# Fitting a nanobody to a basic helical surface of sigma-70 region 4

The site poses a mixed chemical problem: long, positively charged arginine and lysine side chains lie among polar groups and small aliphatic residues on a largely helical surface. A binder must accommodate all of these while displacing the water around them. The target is an RNA polymerase sigma-70 region 4 domain-containing protein from Bacillaceae, and the binder is a nanobody.

Target sequence: MGAISEKERRLESKYPALDNPAGVRMLLGDYHALKERQYAGDYDAVVILVDLATAIERAGLTDRQREALRLVFEDDLSQVDTADMLGVSKQTVNRLVSVGLAKVARVFESWARQGEGYSLDVNETEGERQNDEIH

Starting nanobody: EVQLVESGGGLVQPGGSLTLSCAASGFTFSIAYMAWYRQAPGKKRELVAGVVSAGFTDYMDSVKGRFTISRDNAKNSVYLQMNSLRAEDTAVYYCAAVDEDDDDEGYWGQGTLVTVSS

In silico complex, binder last:
């Protein structure tokens, strides 16, 4: 069984919609639970966290997008507290997070298309996508 | 020169519907975050709905299920379909655009007034 097949099965069974921001938000929202599983020796959590870190690294995030995602999801700050720390409005934090999540989702979508790990969810209703291919 | 031109505002009764439109020019629309904001008299401007360049949407809680943002990259336009309007939706609505790869402040339209009243 190839490593791509194992990664695809494990991540897909727990996070089936990583090709959109709502699915990525769910994965990032579980960050601390995954870290606790990693500390307990759960290999599945290790693989998930490594894939997440790689996706974040490849997402092309601006410095502020990366920092906003870290503060909200890794440091578990509210959007108001994040806004205070970044010196911006709450609405700006919301935009930075929304764009950042979409950029990370684009990496997972790319991996699924290349057969490198992740299936797209058949029902992509969360985060309601406007498809650019409708002309 | 960047231009964002809103239209579609007006007077409507509670429970009614309106569609706002925003025609954009002077920048690369297909890579921009587009949003609708609103400002009621005496209140701070607030984000109503946003759509990233990839087409994913987000909404403030009070409008979820009633409002739908959409974009048409071929027409450089963004829309806000507003259904089940309430008096609290009365505001000037602004179209906004922000380059997703640039953290700078974006561009704003002049606004279009929506009044929900009997």

All structures and changes in binding described here are predictions, not measurements. Numbering is sequential along each chain and follows no antibody scheme. Each round modifies the incumbent, the best design so far.

## V52T

Binder V52, in CDR2, rests against target S98, V99 and A102. With the starting design as the baseline, V52T lowers predicted affinity. The variant has no reliable pose, so its contacts are unknown. Threonine is close to valine in shape, which suggests that a hydroxyl is unwelcome against this largely nonpolar patch.

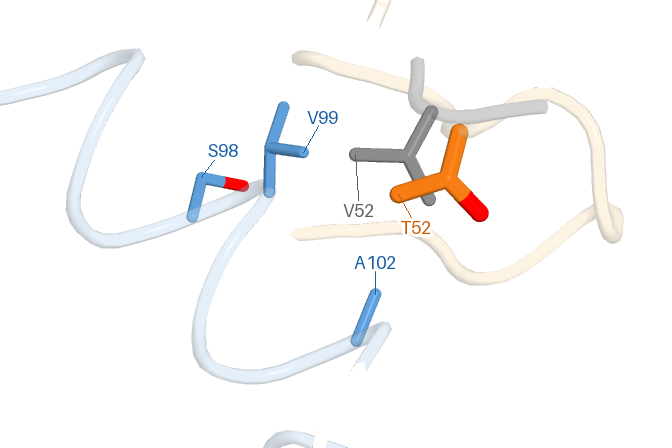
V52T beside target S98, V99 and A102, with the old side chain gray, the new one orange and target residues blue. The close-ups each come from a single predicted structure, whose polar contacts are dashed; only those that persist from model to model count as bonds in the text.

## V52D, A54Y and G55Y

These replacements involve the same valine, binder A54, which grazes target R106, and binder G55, which has no lasting contact. Under the three together, predicted affinity goes down sharply. No dependable pose emerges. Burying a charge at position 52 is plausibly costly, but either bulky tyrosine could also contribute.

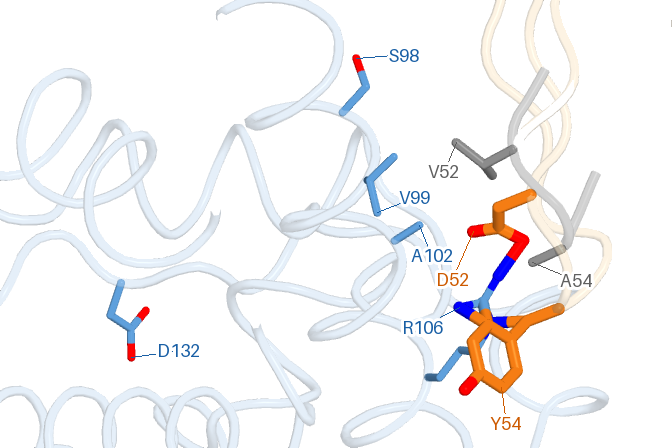
V52D and A54Y with target S98, V99, A102, R106 and D132.

## G55F

This round changes only the noncontacting CDR2 glycine. After G55F, the binder is predicted to bind far more loosely. Its placement is uncertain, so contacts cannot explain the loss. The loop may need glycine's backbone freedom or lack room for a ring.

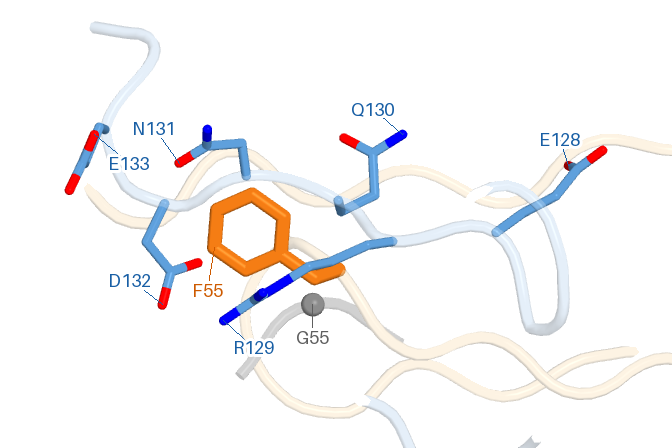
G55F laid onto the earlier design's pose, near target residues E128 through E133.

## A54S, T57P and D58N

In CDR2, A54 lightly touches target R106, T57 has no steady partner, and D58 brushes target N94 and S98. If these replacements are made, the binder is expected to bind far better, and all three are carried forward.

Binder N58 now hydrogen-bonds to target S98, while S54 grazes target A102 and P57 makes no stable contact. In CDR3, D103 gains a salt bridge to target R95 and stops packing against target R64. The new hydrogen bond may help, as may backbone stiffening by proline, but no single replacement can be credited.

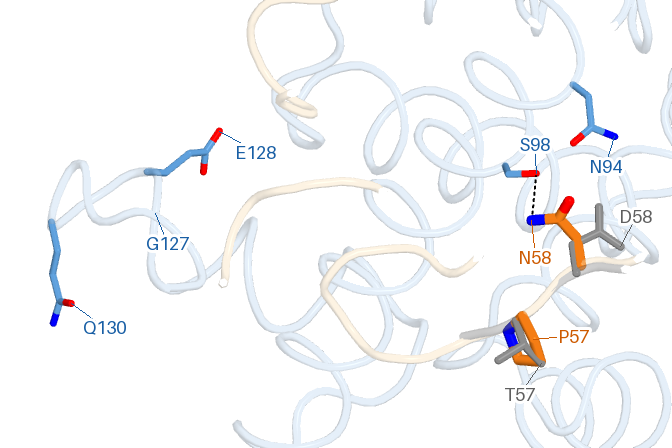
D58N and T57P with target N94, S98, G127, E128 and Q130.

## G106E

Binder G106, in CDR3, has no consistent contact with the target. Relative to the incumbent, G106E raises predicted affinity and is retained.

The glutamate forms a salt bridge with target R95, and binder D103 switches its own bridge from R95 to target R64. The likely benefit is that the added carboxylate lets the loop pair with both arginines at once.

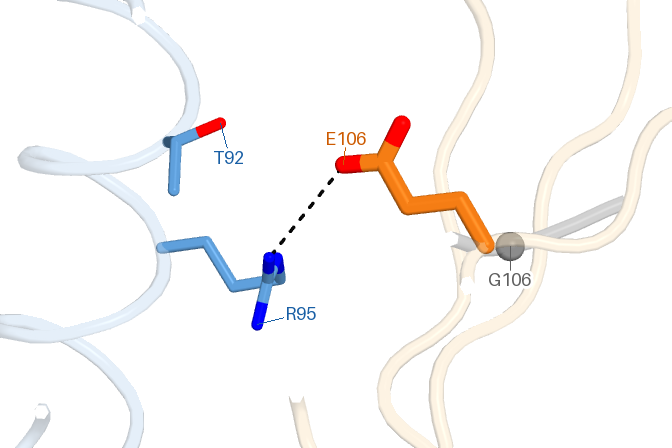
G106E with target T92 and R95.

## Y33W, D103L and D104Y

Binder Y33, in CDR1, lies against target R95 and V99. Binder D103 hydrogen-bonds to target T62 and Q65, contacts T62 and L96, and holds R64 through a salt bridge and a backbone hydrogen bond. Binder D104 also pairs with R64. Under these replacements, computed affinity falls steeply, and the incumbent stands.

W33 keeps the tyrosine's packing partners, but L103 and Y104 make no steady contact, and binder E100 loses its backbone hydrogen bond to target K103. New links from binder N58 to target N94 and binder D102 to target R95 apparently cannot compensate. Removing the acids around R64 is the probable cost, although the edits are not separated.

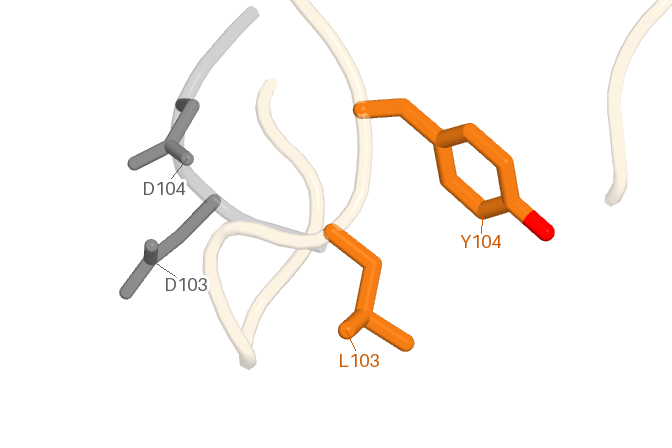
D103L and D104Y, with the old binder laid onto the new pose and no target residue near enough to draw.

## D103G

This replacement removes the binder side chain that reaches target T62, R64, Q65 and L96. After D103G, the modelled binder likely binds much more loosely.

G103 makes only a backbone hydrogen bond to target R95, and the pose shifts. Binder D101 moves onto target T62 and Q65, while binder Y33, V52 and E100 lose their respective contacts with target V99, A102 and K103. The aspartate thus appears to position the wider interface.

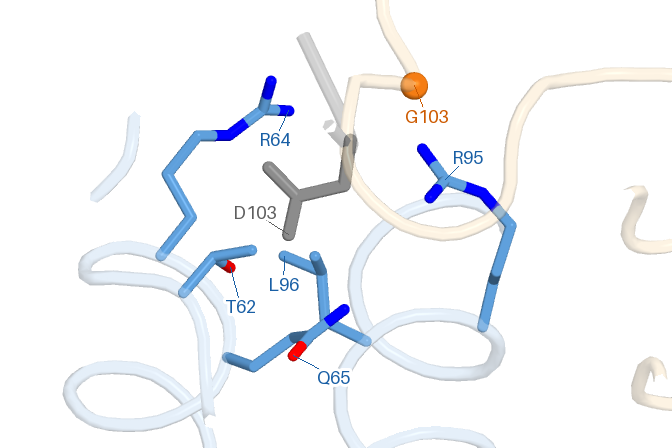
D103G with target T62, R64, Q65, R95 and L96.

## Y33D

Here an acid replaces the binder ring that covers target R95 and V99. If Y33D is made, the binder is predicted to bind far worse. No trustworthy pose results. Despite the nearby arginine, a short carboxylate probably cannot substitute for a broad packing surface.

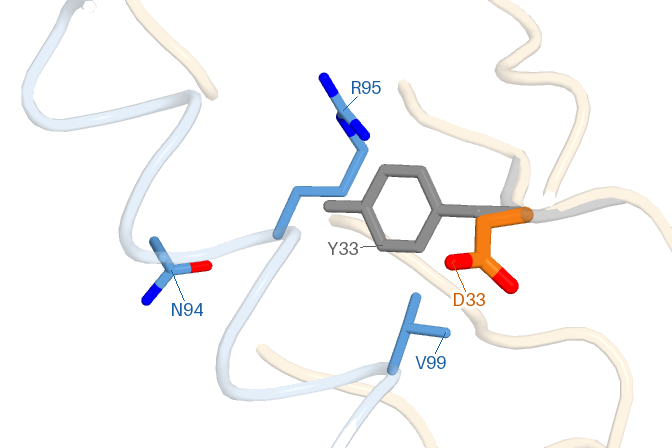
Y33D laid onto the earlier design's pose, with target N94, R95 and V99.

## Y33K

The same tyrosine, against target R95 and V99, now becomes a flexible base. Compared with the incumbent, Y33K greatly lowers predicted affinity. The pose is again unresolved. Repulsion from R95 may contribute, but the failure of both charges points to loss of the ring as a shared cause.

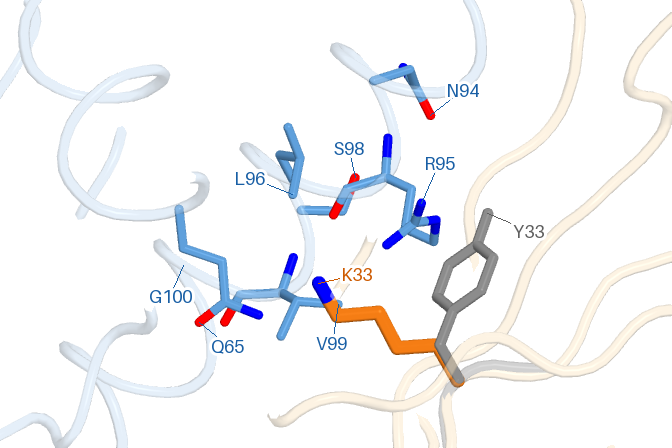
Y33K laid onto the earlier design's pose, with target residues including Q65, R95 and V99.

## F56W, D103H and E106W

Binder F56 sits against target N20 and P21, D103 occupies the site around target T62 and R64, and E106 pairs with target R95. Under these replacements, predicted affinity drops substantially.

W56 keeps the same partners. H103 has only a backbone hydrogen bond to target R95, while W106 contacts target Q91 and R95 and hydrogen-bonds to T92. The pose shifts, separating binder Y33 from target V99 and framework L47 from target Q91. The new aromatic contacts seem a poor exchange for the salt bridges, though individual effects remain unknown.

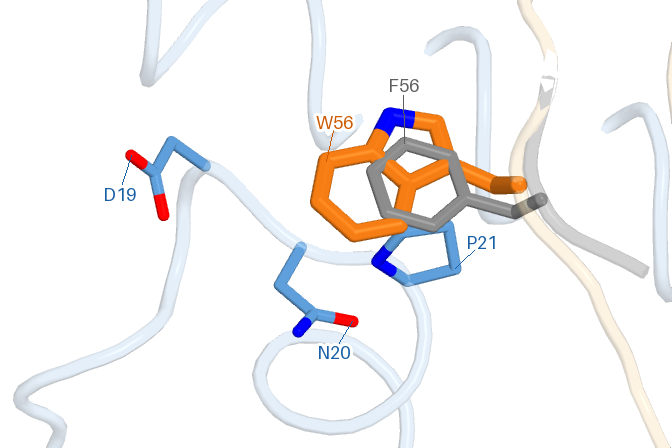
F56W with target D19, N20 and P21.

## D103Q

A longer, neutral amide replaces the binder carboxylate that engages target T62, R64 and Q65. After D103Q, binding is expected to be much looser.

Glutamine still hydrogen-bonds to T62 and lies against T62 and R64, but the salt bridge and the bond to Q65 disappear. Polarity alone seems insufficient, and the site probably favors aspartate's charge, its short reach, or both.

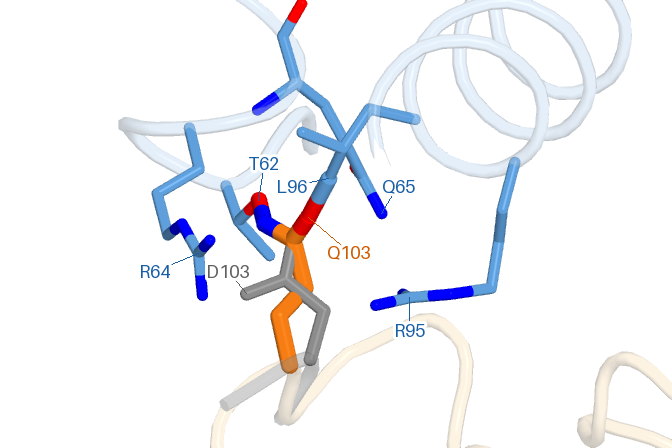
D103Q with target T62, R64, Q65, R95 and L96.

## Y33L, F56Y and V98Y

Binder Y33 contacts target R95 and V99, binder F56 meets target N20 and P21, and binder V98, in CDR3, leans on target R95. With all three replaced, the binder is predicted to bind far worse.

L33 reaches V99 but not R95, while Y56 and Y98 keep their predecessors' partners. Binder L47 and V52 lose contact with target Q91 and S98, respectively. Reduced coverage at binder position 33 or crowding at 98 could be responsible, but this round cannot distinguish them.

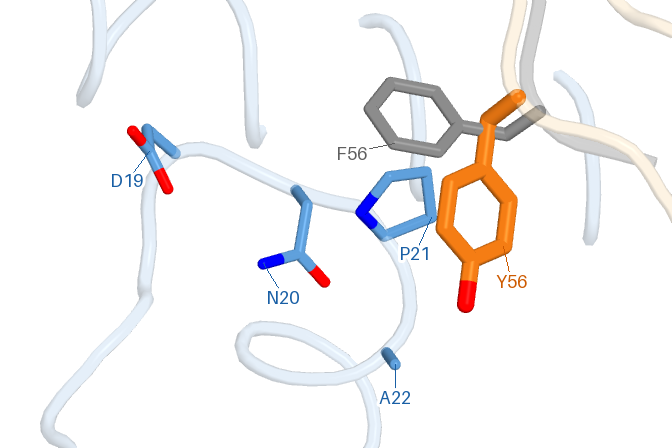
F56Y with target D19, N20, P21 and A22.

## S54I, D103G and E106P

Binder S54 skims target A102 and R106, while binder D103 and E106 form salt bridges with target R64 and R95. Against the incumbent, this combination markedly lowers computed affinity.

I54 remains peripheral, G103 makes only backbone hydrogen bonds to target R64 and R95, and P106 has no steady partner. The pose shifts with the same losses elsewhere as under D103G alone, suggesting that this replacement could explain much of the decline.

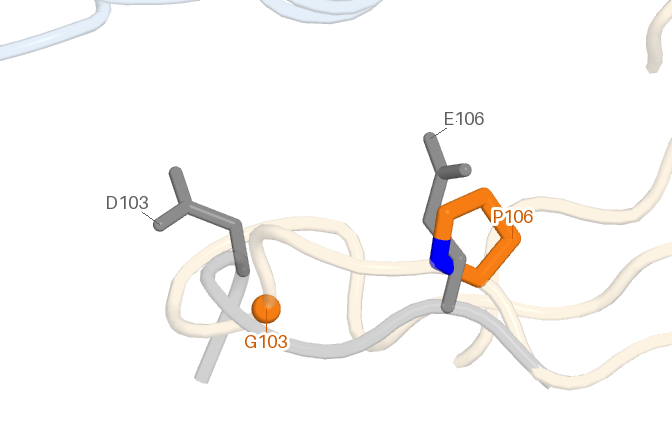
D103G and E106P, with the old binder laid onto the new pose and no target residue within drawing range.

## Y33A

This replacement trims the binder ring over target R95 and V99 to a methyl group. Under Y33A, predicted affinity goes down sharply.

Alanine scarcely reaches V99, and binder D103 loses its salt bridge to target R64. Because no charge is introduced, the result supports the inference that the tyrosine's packing matters, perhaps also by steadying CDR3.

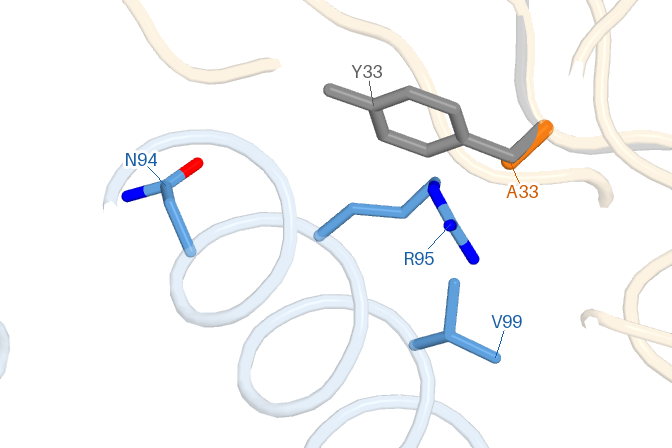
Y33A with target N94, R95 and V99.

## D103L

Leucine, similarly branched but nonpolar, replaces the binder aspartate held by target T62, R64 and Q65. If D103L is made alone, the binder is expected to bind far worse.

L103 settles against target R64, T92 and L96 without polar bonds. Binder D101 takes up target T62 and Q65, and binder E100 loses its backbone bond to target K103. Hydrophobic contact apparently cannot replace the carboxylate's network.

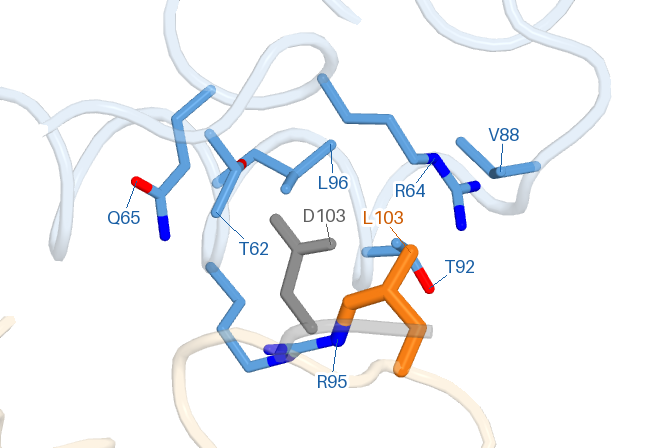
D103L with target residues including T62, R64, Q65, T92 and L96.

## The design carrying A54S, T57P, D58N and G106E

The best design overall comes from the fifth round and is predicted to bind far better than the starting nanobody, with a confidently modelled interface.

Final sequence: EVQLVESGGGLVQPGGSLTLSCAASGFTFSIAYMAWYRQAPGKKRELVAGVVSSGFPNYMDSVKGRFTISRDNAKNSVYLQMNSLRAEDTAVYYCAAVDEDDDDEEYWGQGTLVTVSS

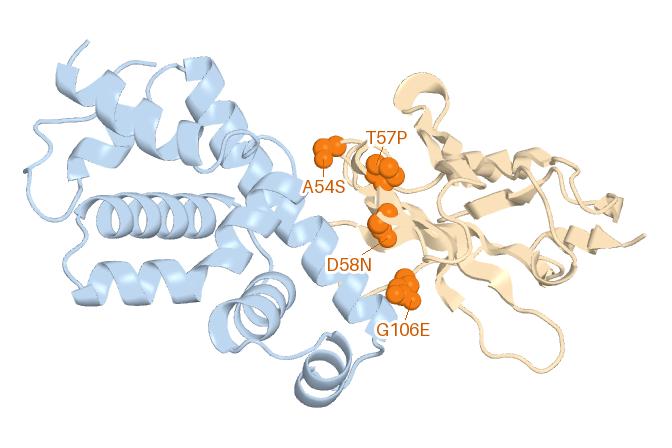
The whole final complex, with the target pale blue, the binder pale orange and side chains that differ from the start as orange spheres.

The predictions favor an acidic CDR3 matched to the target's basic residues. Binder D103 is central, engaging target T62, R64 and Q65. Binder D101, D104 and E106 pair with target K103, R64 and R95, respectively, while E100 adds backbone hydrogen bonds.

Beside these charges, the models favor tyrosine at binder position 33 over target R95 and V99, and a small nonpolar side chain at 52. Binder F56 covers target N20 and P21, binder V98 meets target R95, and framework Y37 and L47 contact target Q91, although none is varied alone. In CDR2, S54, P57 and the hydrogen-bonding N58 are favored as a set.

Within the binder, the predictions argue against neutralizing D103, shrinking or charging Y33, adding polarity at V52, or placing an aromatic ring at G55.